Editing an antibody against a bacterial Activator of Hsp90 ATPase 1 family protein

Target sequence: MKKSVITATLKTDIKKVWEVVTNNNEYEWRSDLSKIDVSADGNSFMEYTKDNFTTEFNITLKKPYERYEFDMTNKNMKGHWIGVFTPVNNGTKIEFTEEVSVNNPLMNLFAGLYIKKQQLVYIADLRKKLDEI

Starting antibody Fv: VH: EVQLVESGGGLVQPGGSLRLSCAASGFTVSSYTMHWVRQAPGKGLEWVGALYRNGSADYNSNLKSRFTISRDTSKNTVYLQMNSLRAEDTAVYYCAREIPLLGLRILAYWGQGTLVTVSS VL: DIQMTQSPSSLSASVGDRVTITCRASESIDVFLSWYQQKPGKAPKLLIYNAKSLYSGVPSRFSGSGSGTDFTLTISSLQPEDFATYYCKQDLRRRSTFGQGTKVEIK

H: and L: mark the binder's heavy and light chains, each numbered sequentially; unprefixed residues are the target's. The starting binder spans a target loop carrying Lys50 and Asp51 and a helix presenting Leu113, Lys116, Lys117 and Leu120. All structures and binding outcomes here are computed, not measured.

Design 1. Problem: Does arginine in place of L:Leu92, in CDR-L3, compromise predicted binding relative to the starting design? Solution: Yes, it compromises it. The leucine rests against Lys117 and Leu120, while the variant has no reliable pose. A positive charge probably sits poorly beside a lysine and a greasy side chain. The starting design remains the current lead.

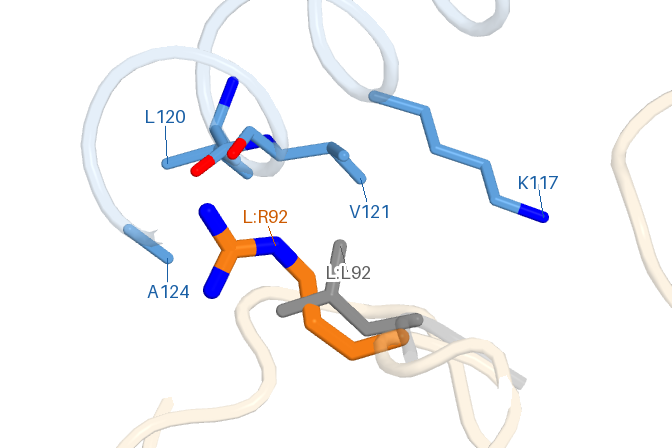
Arginine in place of L:Leu92, overlaid on the earlier pose near Lys117, Leu120 and Val121, with the old side chain gray, the new orange and target residues blue. Here and below, any dashes link polar atoms that lie close in one sampled model; a bond that most other predictions lack is treated as absent in the text.

Design 2. Problem: Judge aspartate in place of H:Arg105, in CDR-H3: does predicted binding drop? Solution: No, it climbs. Arginine forms a salt bridge with Asp51 but lies near the like-charged Lys117. Aspartate pairs with that lysine instead, plausibly turning repulsion into attraction. H:Leu102 also gains contact with Phe110, and H:Leu104 with Lys117. This becomes the current lead.

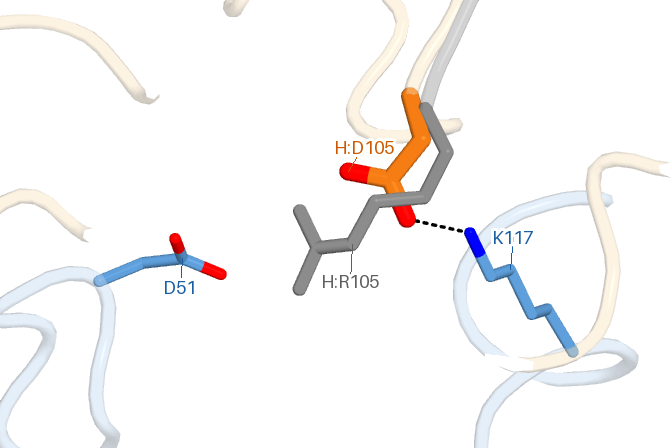
Aspartate in place of H:Arg105, with Asp51 and Lys117.

Design 3. Problem: Does asparagine in place of H:Ser56, in CDR-H2, make the binder less effective in the model? Solution: Yes, far less effective. Both residues merely graze Lys50, so their own contacts explain little. However, H:Asn54 loses its backbone hydrogen bond to Lys50 and H:Leu104 shifts from Lys117 to Phe110 and Tyr114, suggesting an indirect cost. The serine stays.

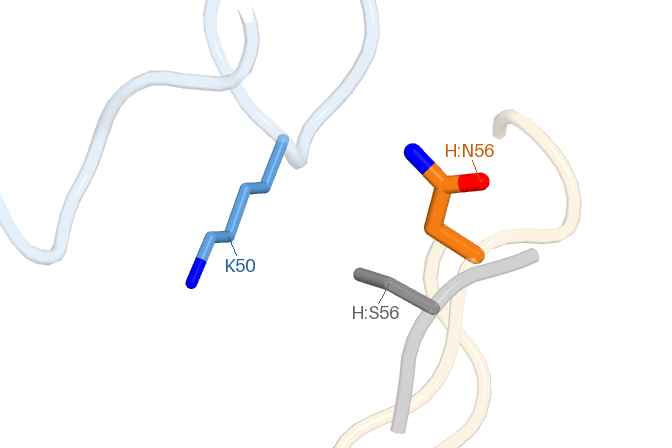
Asparagine in place of H:Ser56, with Lys50.

Design 4. Problem: Is tyrosine in place of H:Gly103, in CDR-H3, bad news for predicted binding? Solution: No, good news: it rises sharply. Glycine hardly reaches Lys117, whereas tyrosine lies against Phe110. The added aromatic surface seems to outweigh the losses, which include the salt bridge from H:Asp105 to Lys117. The tyrosine joins the current lead.

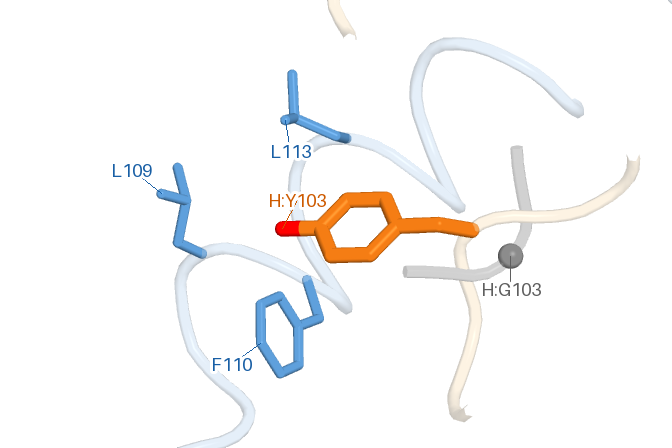
Tyrosine in place of H:Gly103, with Leu109, Phe110 and Leu113.

Design 5. Problem: In your opinion, does aspartate in place of H:Asn54, in CDR-H2, push predicted affinity up or down? Solution: Down. Aspartate keeps asparagine's backbone hydrogen bond and packing with Lys50, and adds a hydrogen bond to Ser34. These contacts do not explain the decline. The edit is dropped.

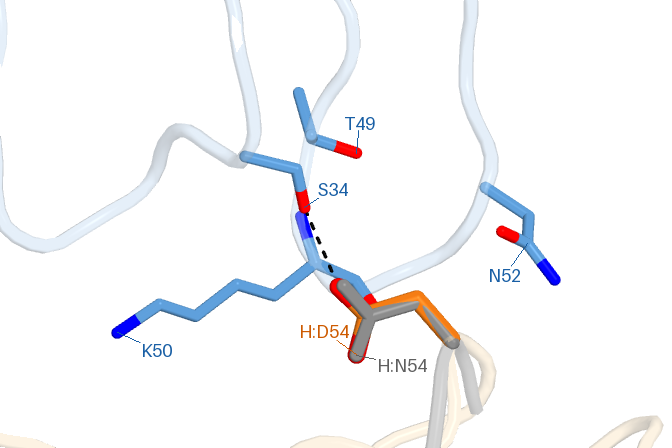
Aspartate in place of H:Asn54, with Ser34, Lys50 and Asn52.

Design 6. Problem: Do glutamine in place of H:Thr33, in CDR-H1, and phenylalanine in place of L:Leu92 make a weaker predicted binder? Solution: Yes, weaker. Glutamine loses threonine's hydrogen bond to Asp51. Phenylalanine reaches beyond Leu120 to Val121 and Ala124, but H:Leu101 and H:Tyr103 leave Phe110, and H:Leu102 leaves Tyr114. Either edit could be responsible, and neither is kept.

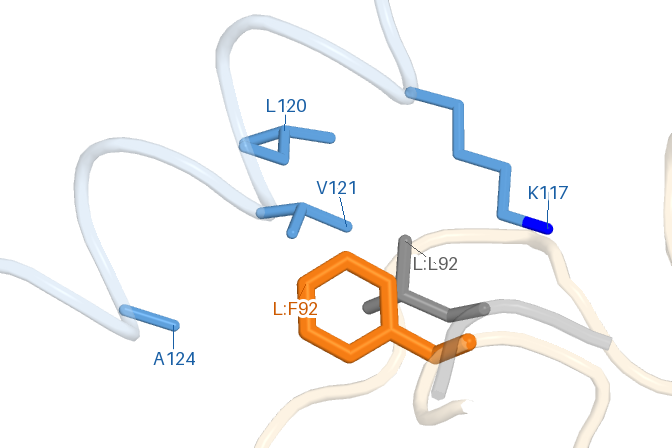
Phenylalanine in place of L:Leu92, with Leu120, Val121 and Ala124.

Design 7. Problem: Does valine in place of L:Leu92 compromise computed binding relative to the current lead? Solution: Yes, it does. Valine still touches Leu120, but L:Asp30 loses that contact and H:Tyr103 moves from Phe110 to Phe53. The shorter, branched side chain may seat the binder less well on the helix. The current lead stands.

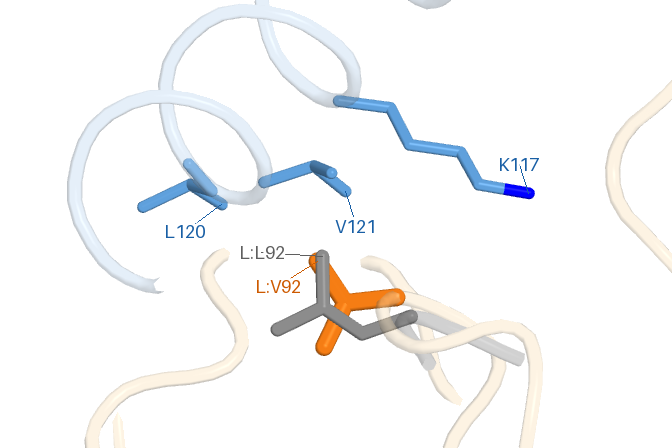
Valine in place of L:Leu92, with Lys117, Leu120 and Val121.

Design 8. Problem: Judge glutamates in place of both H:Tyr52 and H:Ser56, in CDR-H2: does predicted binding drop? Solution: Yes, steeply. Both glutamates lie against Lys50 without forming a salt bridge to it. H:Glu52 also replaces an aromatic ring with a negative charge near Asp51. Repulsion may contribute, although the two edits cannot be separated, and new salt bridges elsewhere do not compensate. Both are discarded.

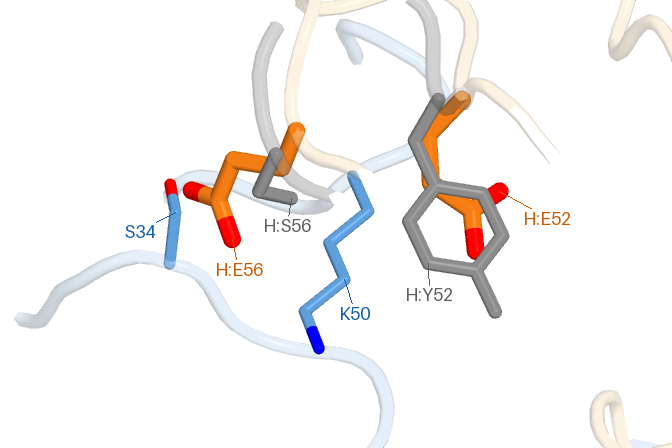
Glutamates in place of H:Tyr52 and H:Ser56, with Ser34 and Lys50.

Design 9. Problem: Does proline in place of L:Asp30, in CDR-L1, render the binder less effective in the model? Solution: Yes, much less. Aspartate touches Lys116 and Leu120 and forms a salt bridge with the lysine. Proline retains only the Leu120 contact, which nearby L:Phe32 loses. The missing charge pair is a likely cause, though proline may also constrain the loop. The aspartate stays.

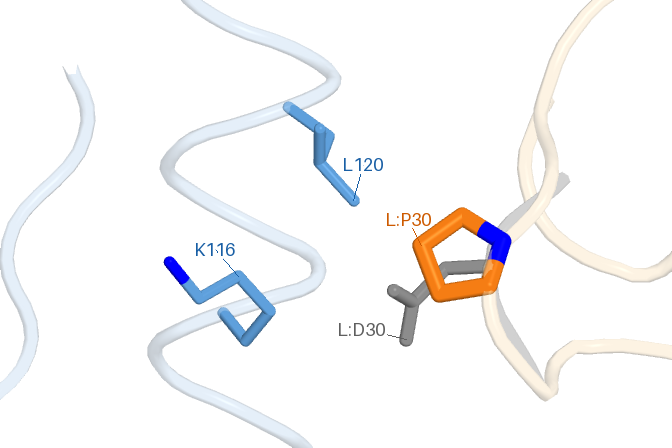
Proline in place of L:Asp30, with Lys116 and Leu120.

Design 10. Problem: Are proline in place of H:Leu102, in CDR-H3, and methionine in place of L:Leu92 bad news for predicted binding? Solution: No, good news: it rises. Proline keeps leucine's contacts with Phe53 and Phe110, gives up Met107 and Tyr114, and adds Asp51. Flexible methionine touches Val121 as well as Leu120. Meanwhile H:Tyr103 leaves Phe110 and hydrogen bonds to Asp32. Proline may help shape the loop, but neither edit can be credited alone. Both enter the current lead.

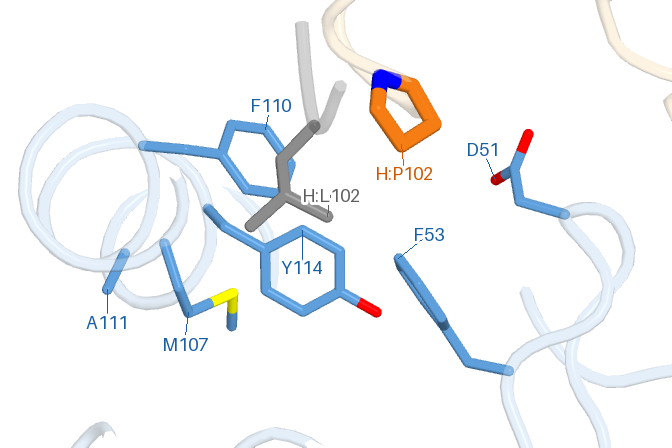
Proline in place of H:Leu102, with Asp51, Phe53, Met107, Phe110 and Tyr114.

Design 11. Problem: Would you say that aspartate in place of H:Asn54, with glutamine in place of H:Glu98 in CDR-H3, pushes predicted affinity up or down? Solution: Down, a long way. Aspartate again adds a hydrogen bond to Ser34. Glutamine removes a like charge near Asp51 but makes no lasting contact. H:Pro102 loses Asp51 and Phe110, and H:Tyr103 loses its hydrogen bond to Asp32. The aspartate is unfavorable alone in design 5, so glutamine's share is uncertain. Neither is kept.

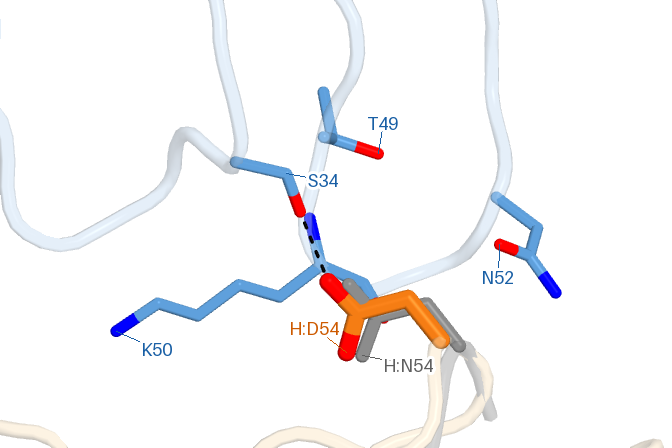
Aspartate in place of H:Asn54, with Ser34, Thr49, Lys50 and Asn52.

Design 12. Problem: Does glycine in place of H:Tyr103 make this a weaker predicted binder? Solution: Yes, far weaker. In the current lead, tyrosine hydrogen bonds to Asp32, nestles against Asp32, Tyr114, Lys117 and Gln118, and bonds to Lys117 through its backbone. With glycine, no dependable pose emerges. Together with design 4, this suggests that the tyrosine is an anchor, and it stays.

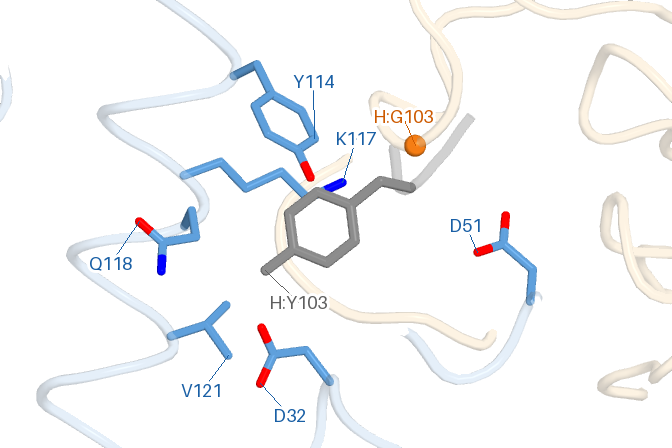
Glycine in place of H:Tyr103, with Asp32, Tyr114, Lys117 and Gln118.

Design 13. Problem: Do isoleucine in place of H:Leu104, in CDR-H3, and serine in place of L:Arg94, in CDR-L3, compromise predicted binding? Solution: Yes, severely. Leucine contacts Phe110 and arginine forms a salt bridge with Asp51, while the variant's placement is uncertain. Serine cannot supply that charge, and isoleucine's branching may fit poorly, but the blame cannot be divided. The current lead is unchanged.

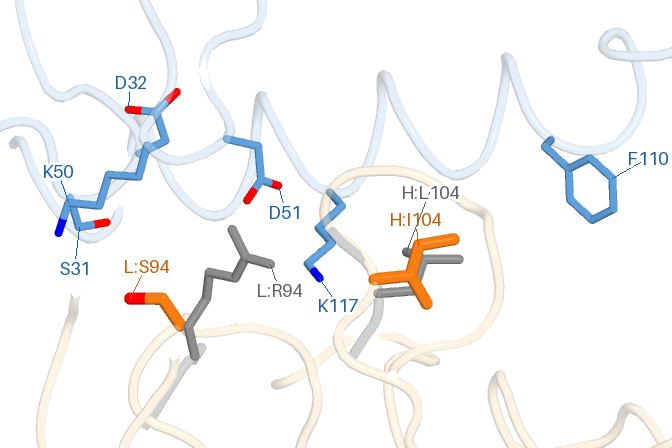
Serine in place of L:Arg94 and isoleucine in place of H:Leu104, with Asp51, Phe110 and Lys117.

Design 14. Problem: Judge tyrosine in place of H:Leu104: does predicted binding drop? Solution: Yes, greatly. Leucine's contact with Phe110 gives way to glancing contacts with Tyr114 and Lys117. H:Arg53 also loses its backbone hydrogen bond to Lys50, and H:Pro102 leaves Asp51. The ring probably fits this spot less well than leucine, and the edit is dropped.

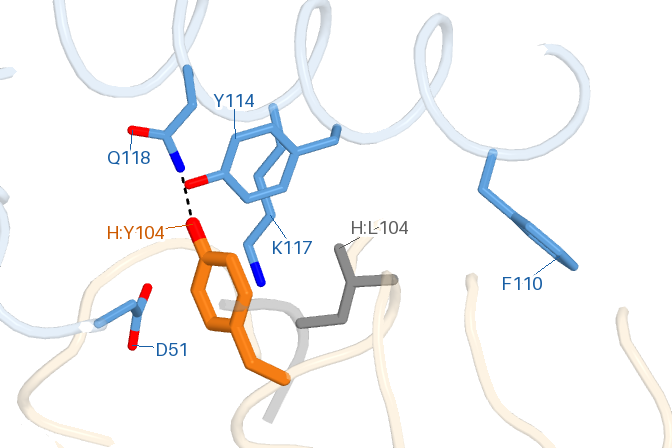
Tyrosine in place of H:Leu104, with Asp51, Phe110, Tyr114 and Lys117.

The best overall is design 10, carrying H:Pro102, H:Tyr103, H:Asp105 and L:Met92. It has a confidently modelled interface and is predicted to bind far better than the starting design.

Final sequence: VH: EVQLVESGGGLVQPGGSLRLSCAASGFTVSSYTMHWVRQAPGKGLEWVGALYRNGSADYNSNLKSRFTISRDTSKNTVYLQMNSLRAEDTAVYYCAREIPLPYLDILAYWGQGTLVTVSS VL: DIQMTQSPSSLSASVGDRVTITCRASESIDVFLSWYQQKPGKAPKLLIYNAKSLYSGVPSRFSGSGSGTDFTLTISSLQPEDFATYYCKQDMRRRSTFGQGTKVEIK

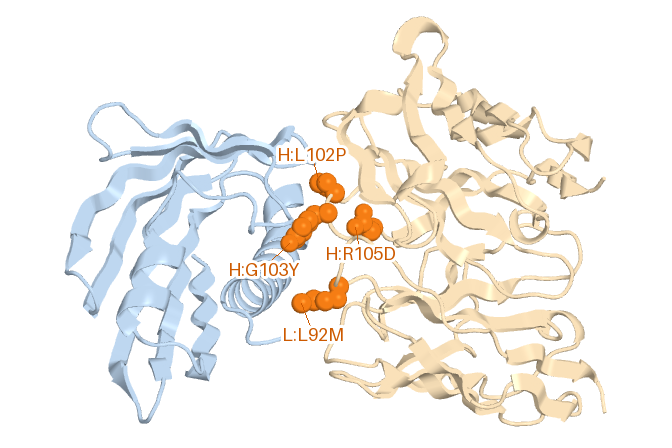
The final complex, with the target pale blue, the binder pale orange and side chains that differ from the start as orange spheres.

For this target, the predictions favor a CDR-H3 with tyrosine at H:103, reaching Asp32 and the helix around Lys117, and nonpolar H:Leu101, H:Pro102 and H:Leu104 against Phe110. Aspartate is preferred to arginine at H:105, although its salt bridge does not persist. Near Leu120 and Val121, L:92 appears to suit leucine or, alongside H:Pro102, methionine.

The favored design also pairs opposite charges: L:Asp30 with Lys116, H:Asp58 with Lys50, L:Arg94 with Asp51 and L:Arg93 with Asp125. H:Tyr52 lies against Lys50, while H:Arg53 and H:Asn54 hold it through backbone hydrogen bonds.

The predictions discourage further acids in CDR-H2, asparagine at H:56, glycine at H:103, tyrosine at H:104, proline at L:30, and arginine or valine at L:92.